The target is a DUF3781 domain-containing protein from Solobacterium: MNCSKYHWWGNDDDWKECIERYAKDVKEILSHNTKILKNETIEKFLLNIDNINVTSEGRIRIKESLNLNLEDVVEYCKNKISDKNCKISREGKNWICITDDIKILVNACSYMIVSAKKR

The starting binder was a nanobody, numbered here sequentially along its chain: QVQLVESGGGLVQAGGSLRLSCAASGSDSLILAMGWYRQAPGKQREVVATSYFLGETDYADSVKGRFTISRDNDKNTVDLQMNNLKPEDTADYYCRAHTSYRFRTYYSYWGQGTQVTVSS

Structure prediction before any mutation:
Amino acid sequence: MNCSKYHWWGNDDDWKECIERYAKDVKEILSHNTKILKNETIEKFLLNIDNINVTSEGRIRIKESLNLNLEDVVEYCKNKISDKNCKISREGKNWICITDDIKILVNACSYMIVSAKKR
Amino acid sequence: QVQLVESGGGLVQAGGSLRLSCAASGSDSLILAMGWYRQAPGKQREVVATSYFLGETDYADSVKGRFTISRDNDKNTVDLQMNNLKPEDTADYYCRAHTSYRFRTYYSYWGQGTQVTVSS
């Protein structure tokens, strides 16, 4: 797609349609190579979400904190982070992932779940 | 949230050159496009040049061959090299960036502007 042919005059909503079409092409390319994204971007974090993990001690602590019995902690947190309504920001060394009911911290370098607590 | 800071504007004689620079801060968002607009007194704001994330560029017909846009995705900067300047290029020049949040929500940001004046 070539967004250069779309008129970007002023600030009207036609801008958004062009950028959305471009974004779909960018997302497709990035799905095959995330190296071109900076490490700090939320998009790179989400594209690599399968790298999330937890220590044995962290698993026990998070199960207790979230009152989880049978759920896989890593899969549970991954699903929460991937939810459309999860708000994701960066604070220092960690990704801060806030859902309607829990807050999850993930180390941005190691992808280890630092904590997951009810809000 | 992204903040854009322009620099490089000023007064130059016709035939001269200037280089504008724009730096984006607030690195949580993917910046899909960065570019330059201009507005002369009494005229509508118009696009001058746009640089896209994957390296594509686009220029207004009035500046093709004279202006070159370049982008550094690592520094989140975009520069506009303006050569062979004409009095008609006199305007306030504004940096603009288009960002994506998770490929679902899109935002647009403007800089405060920098004045370019080309004298005869």

The site was largely helical. The binder's CDR1 and CDR2 met a hydrophobic stretch around target Y22 and V26, while CDR3 reached from target W15 past E43 to the backbone around K84. All structures and binding effects here are computed, not measured, and may be mistaken.

The first mutation was Y to D at position 52, where the CDR2 tyrosine lay against target Y22. The target was predicted to find this an unchanged partner, so the start remained the current lead. The aspartate hydrogen-bonded to Y22 while binder E56 let go of it, perhaps an even trade.

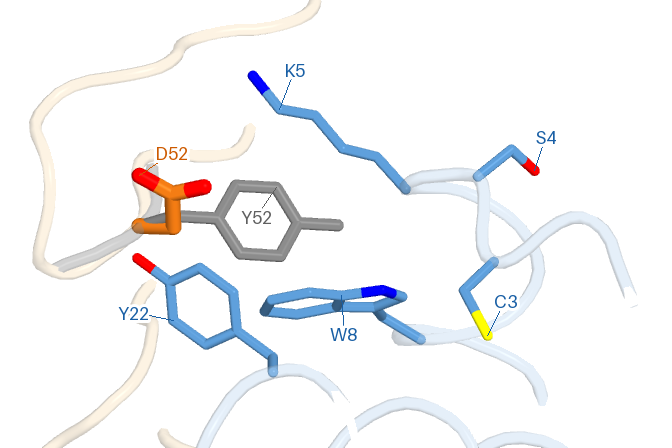
Y to D at position 52, with the old side chain gray, the new one orange, and target residues including K5 and Y22 blue. Throughout, dashed lines are the polar contacts of just the one model drawn; only those that persist from model to model count as bonds in the text.

In CDR1, D to W at position 28 replaced an aspartate resting on target I42. Predicted affinity was maintained. The tryptophan also reached target E40 and R90, and its backbone bonded to that of I42, without evident benefit.

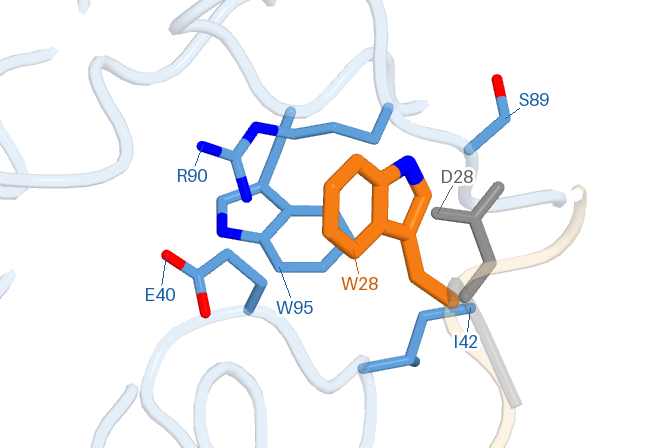
D to W at position 28, near target E40, I42 and R90.

F to I at position 53 removed a CDR2 ring touching target V26, I36 and L37. The prediction was affinity-neutral. Isoleucine kept the backbone hydrogen bond to target Y22 and packed against Y22 and V26, suggesting that the ring was dispensable.

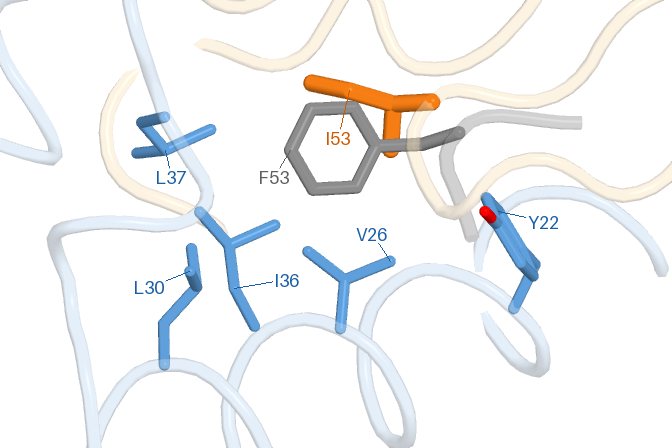
F to I at position 53, beside target Y22, V26 and L37.

One variant combined L to N at position 32, R to L at 96, R to Y at 102 and Y to F at 106. Binder L32 and Y106 had covered target I19 and A23, binder R96 met target W15, and binder R102 bonded to the target backbone around D83. The model made this a far looser partner, with no reliable placement. Lost hydrophobic packing or backbone bonds could be responsible, but no mutation can be singled out.

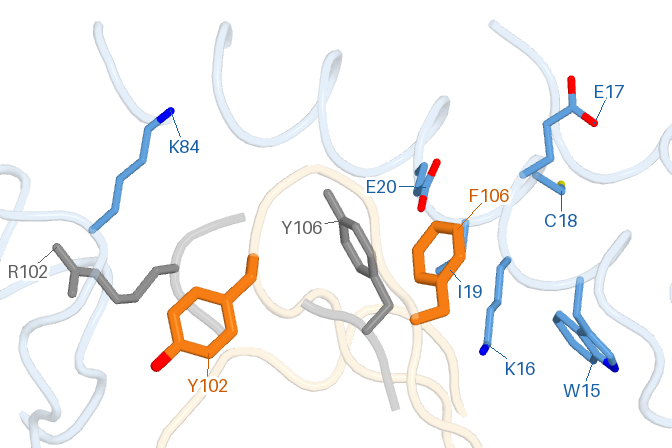
R to Y at position 102 and Y to F at 106, overlaid on the lead's pose near target I19, E20 and K84.

F to L at position 103 shrank a CDR3 side chain lying against target A23, K27 and E43. Computed affinity held steady. Leucine touched the same residues, so an aliphatic group apparently sufficed.

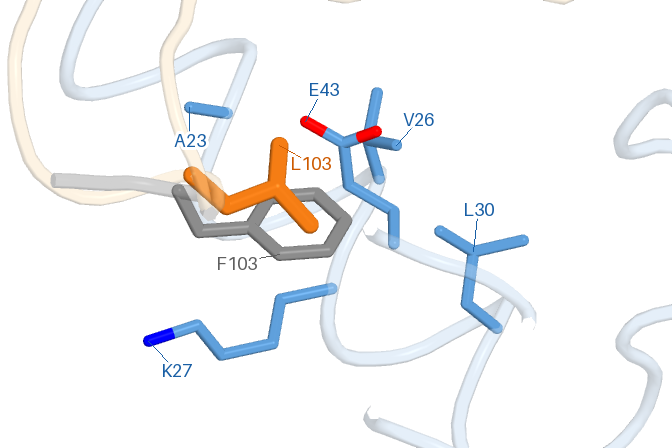
F to L at position 103, with target A23, K27 and E43.

Y to L at position 101 took away a tyrosine that contacted target I42 and bonded to the backbone of target I88. This was classed as neutral for predicted affinity. Leucine only grazed target E43, though new packing elsewhere, on target K38 and L47, may have compensated.

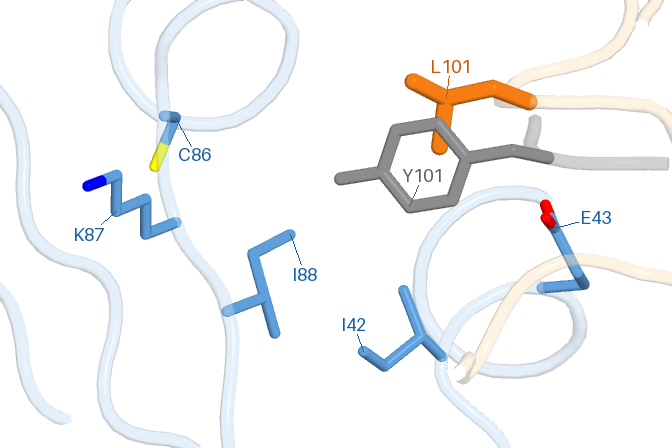
Y to L at position 101, near target I42, E43 and I88.

Next came F to L at position 53, S to Q at 100, Y to K at 101 and Y to F at 106. The old residues had met the target at V26, E43 (faintly), I42 and I19, respectively. A much looser partner was predicted, and no dependable pose emerged to explain why.

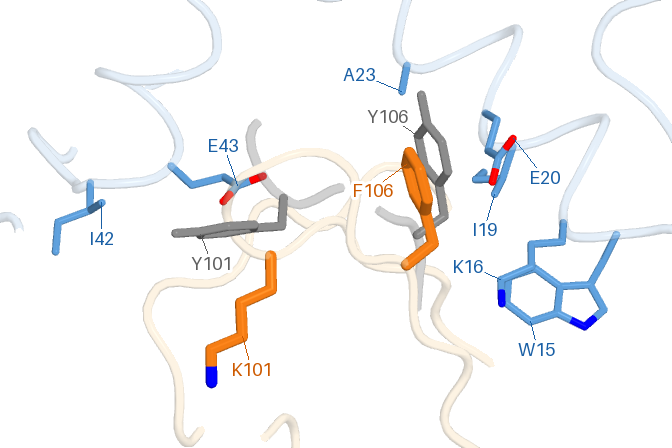
Y to F at position 106 and Y to K at 101, with target I19, E20 and I42.

L to N at position 30 altered a CDR1 leucine that leaned on target E43. Predicted affinity decreased, and the binder's placement became uncertain. Asparagine is similar in size but polar, which suggests that nonpolar character mattered here.

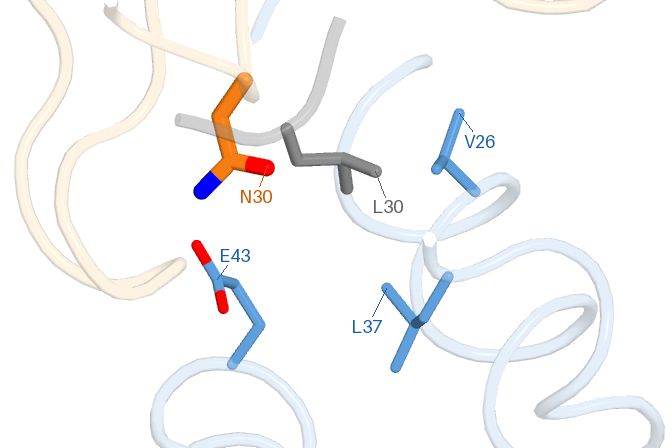
L to N at position 30, among target V26, L37 and E43.

D to E at position 58 lengthened a CDR2 residue that had no persistent target contact. The model classed it as affinity-neutral. Glutamate merely brushed target S4 and Y6, probably too lightly to matter.

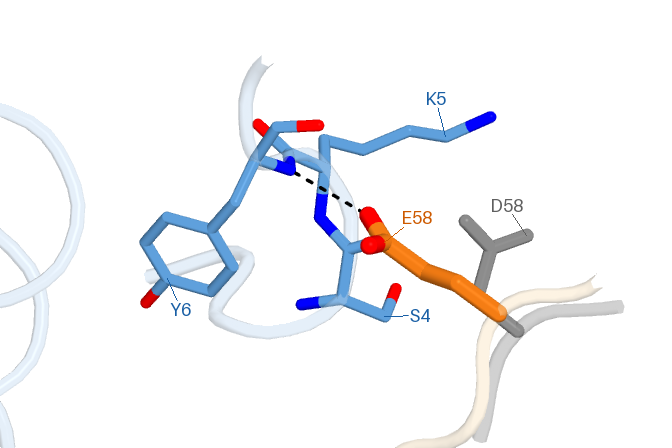
D to E at position 58, beside target S4, K5 and Y6.

Another variant carried L to I at position 32, D to N at 58, H to F at 98 and F to V at 103. Apart from binder D58, these residues had lined the target helix from W15 to K27. The target was expected to find it a looser partner. Binder I32 lost target V26, and binder V103 left target A23 while reaching L46 and L47. Thinner coverage of the helix may have outweighed new hydrogen bonds to target K27 and E43.

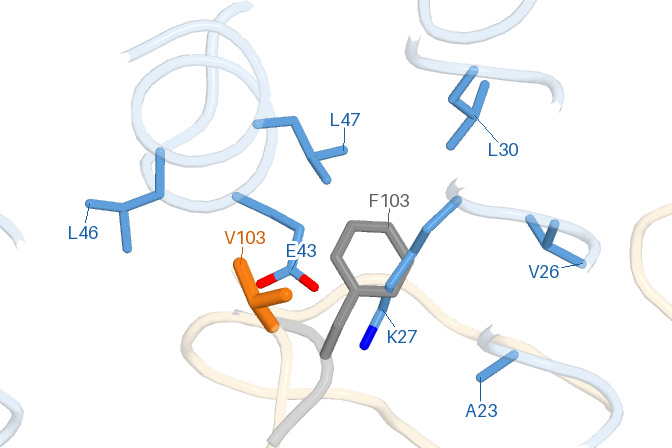
F to V at position 103, with target A23, K27, L46 and L47.

L to F at position 54 and E to A at 56 changed residues bonded to target Y22, alongside S to R at 100 and Y to E at 101, near target E43 and I42. Modelled affinity fell sharply. Without a trustworthy pose, the cause remained unclear.

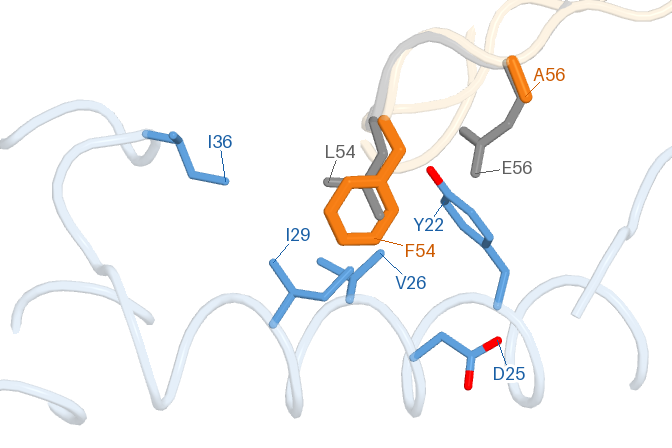
L to F at position 54 and E to A at 56, overlaid on the lead's pose near target Y22 and V26.

L to F at position 54 returned with E to I at 56, F to L at 103 and Y to L at 106, all replacing contacts around target Y22 and A23. The set was predicted to be strongly affinity-reducing, with no settled pose. The mutation at 103 had been tolerated alone, pointing to the others or to their combination.

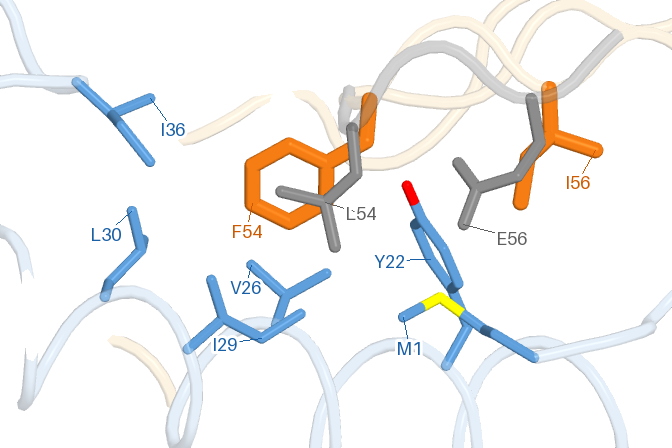
L to F at position 54 and E to I at 56, near target Y22, V26 and I29.

R to E at position 104 reversed the charge of a CDR3 residue lying against target K84. The target was predicted to find this a tighter partner, and it became the current lead. Glutamate hardly touched K84, so relief of repulsion between positive charges is likelier than a salt bridge. Binder D28 and S100 also gained hydrogen bonds to target I42 and E43, respectively.

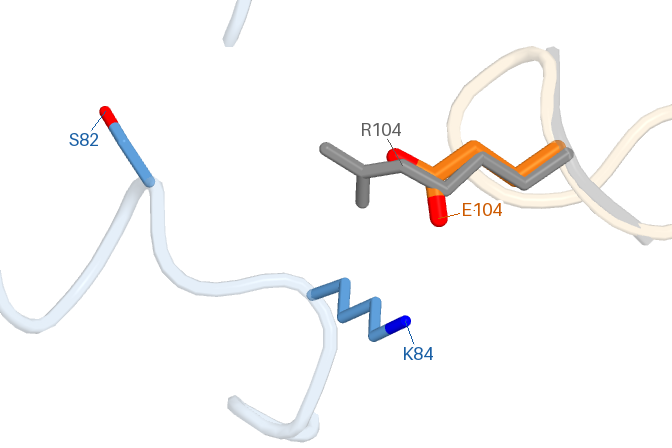
R to E at position 104, beside target S82 and K84.

On that background, H to F at position 98 replaced a histidine sitting against target W15 and I19. Predicted affinity increased, and the mutation was carried forward. Phenylalanine kept those contacts and added target W8, plausibly suiting this nonpolar patch better. Salt bridges also appeared from binder D74 and R96 to target K38 and D12. The same mutation had earlier been part of a losing set, which shows how little a group reveals about each member.

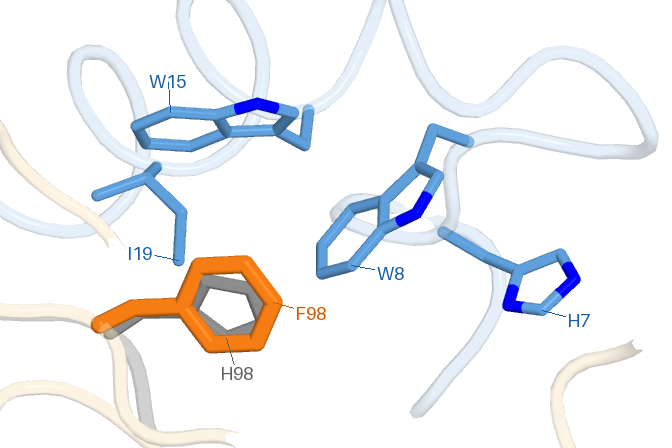
H to F at position 98, with target W8, W15 and I19.

Then came L to M at position 32, L to F at 54, R to Q at 102 and Y to I at 106. The arginine had bonded to the backbone of target I81, S82, D83 and C86, while the others lay along the target helix around Y22. The prediction was affinity-reducing. Helix packing persisted, but glutamine retained only target E43 and L46. Losing those backbone bonds is a plausible cause, though it was not isolated.

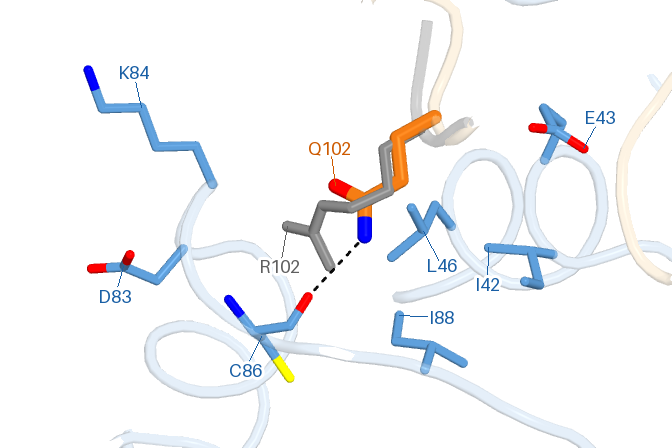
R to Q at position 102, near target E43, L46, D83 and C86.

Y to L at position 52, F to V at 53 and E to Y at 56 changed CDR2 residues engaging target Y22, while Y to S at 106 removed a ring from target I19, E20 and A23. The result was a tighter partner in the model and became the current lead. Binder L52 reached target Y6 and W8, binder Y56 met target C3 and Y6, binder V53 kept target L37, and binder S106 touched target W15. Wider coverage of the target's N-terminal aromatics may explain the gain, but the credit belongs to the set.

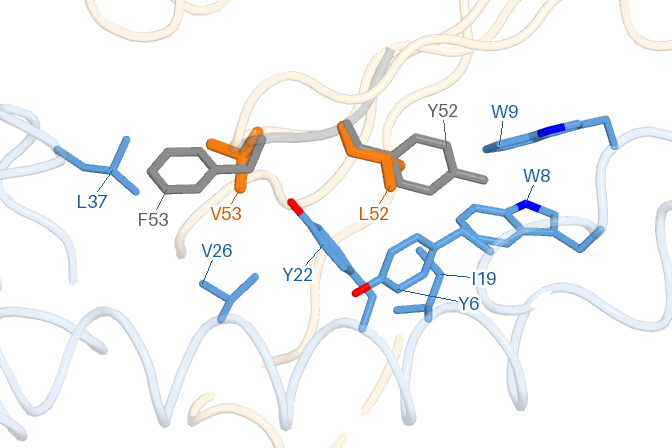
F to V at position 53 and Y to L at 52, with target Y6, W8, Y22 and L37.

D to Q at position 58 replaced an aspartate that by now hydrogen-bonded to target H7. Predicted affinity was maintained, and the current lead stayed. Glutamine packed against H7 instead, apparently a comparable interaction.

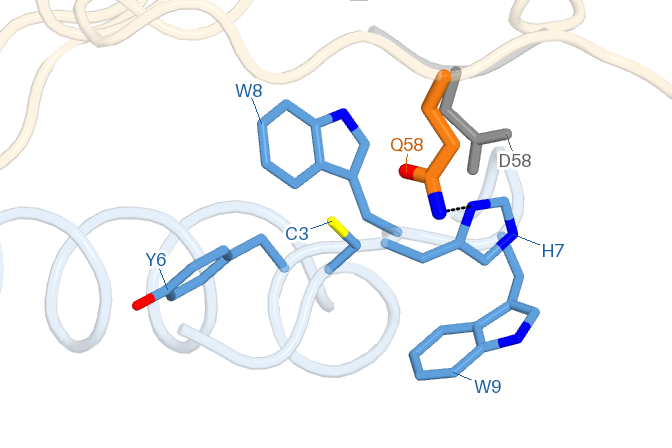
D to Q at position 58, beside target Y6, H7 and W8.

The best design, predicted to be far better than the start, carried L52, V53, Y56, F98, E104 and S106 and had a confidently modelled interface: QVQLVESGGGLVQAGGSLRLSCAASGSDSLILAMGWYRQAPGKQREVVATSLVLGYTDYADSVKGRFTISRDNDKNTVDLQMNNLKPEDTADYYCRAFTSYRFETSYSYWGQGTQVTVSS

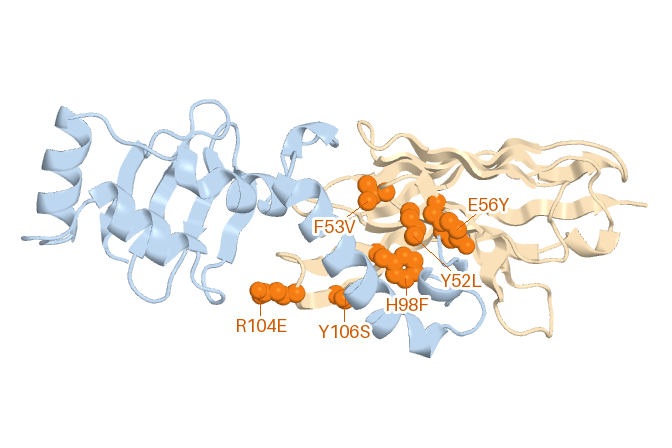
The final complex, with the target pale blue, the binder pale orange and the mutated side chains as orange spheres.

The predictions favored nonpolar binder residues at 30, 32, 54 and 103, covering the target from Y22 to I29 and around L37 and E43, and phenylalanine at 98 against target W15 and I19. They preferred glutamate to arginine at 104, beside target K84. On the evidence of grouped mutations only, they also favored leucine at 52 and tyrosine at 56 near target Y6, and keeping arginine at 102 to bond with the target backbone. Binder positions 28, 53, 58 and 101 tolerated the single mutations tried. The predictions argued against asparagine at 30 and, less certainly, against replacing binder L32 or R102 or putting phenylalanine at 54, changes seen only in unfavorable combinations.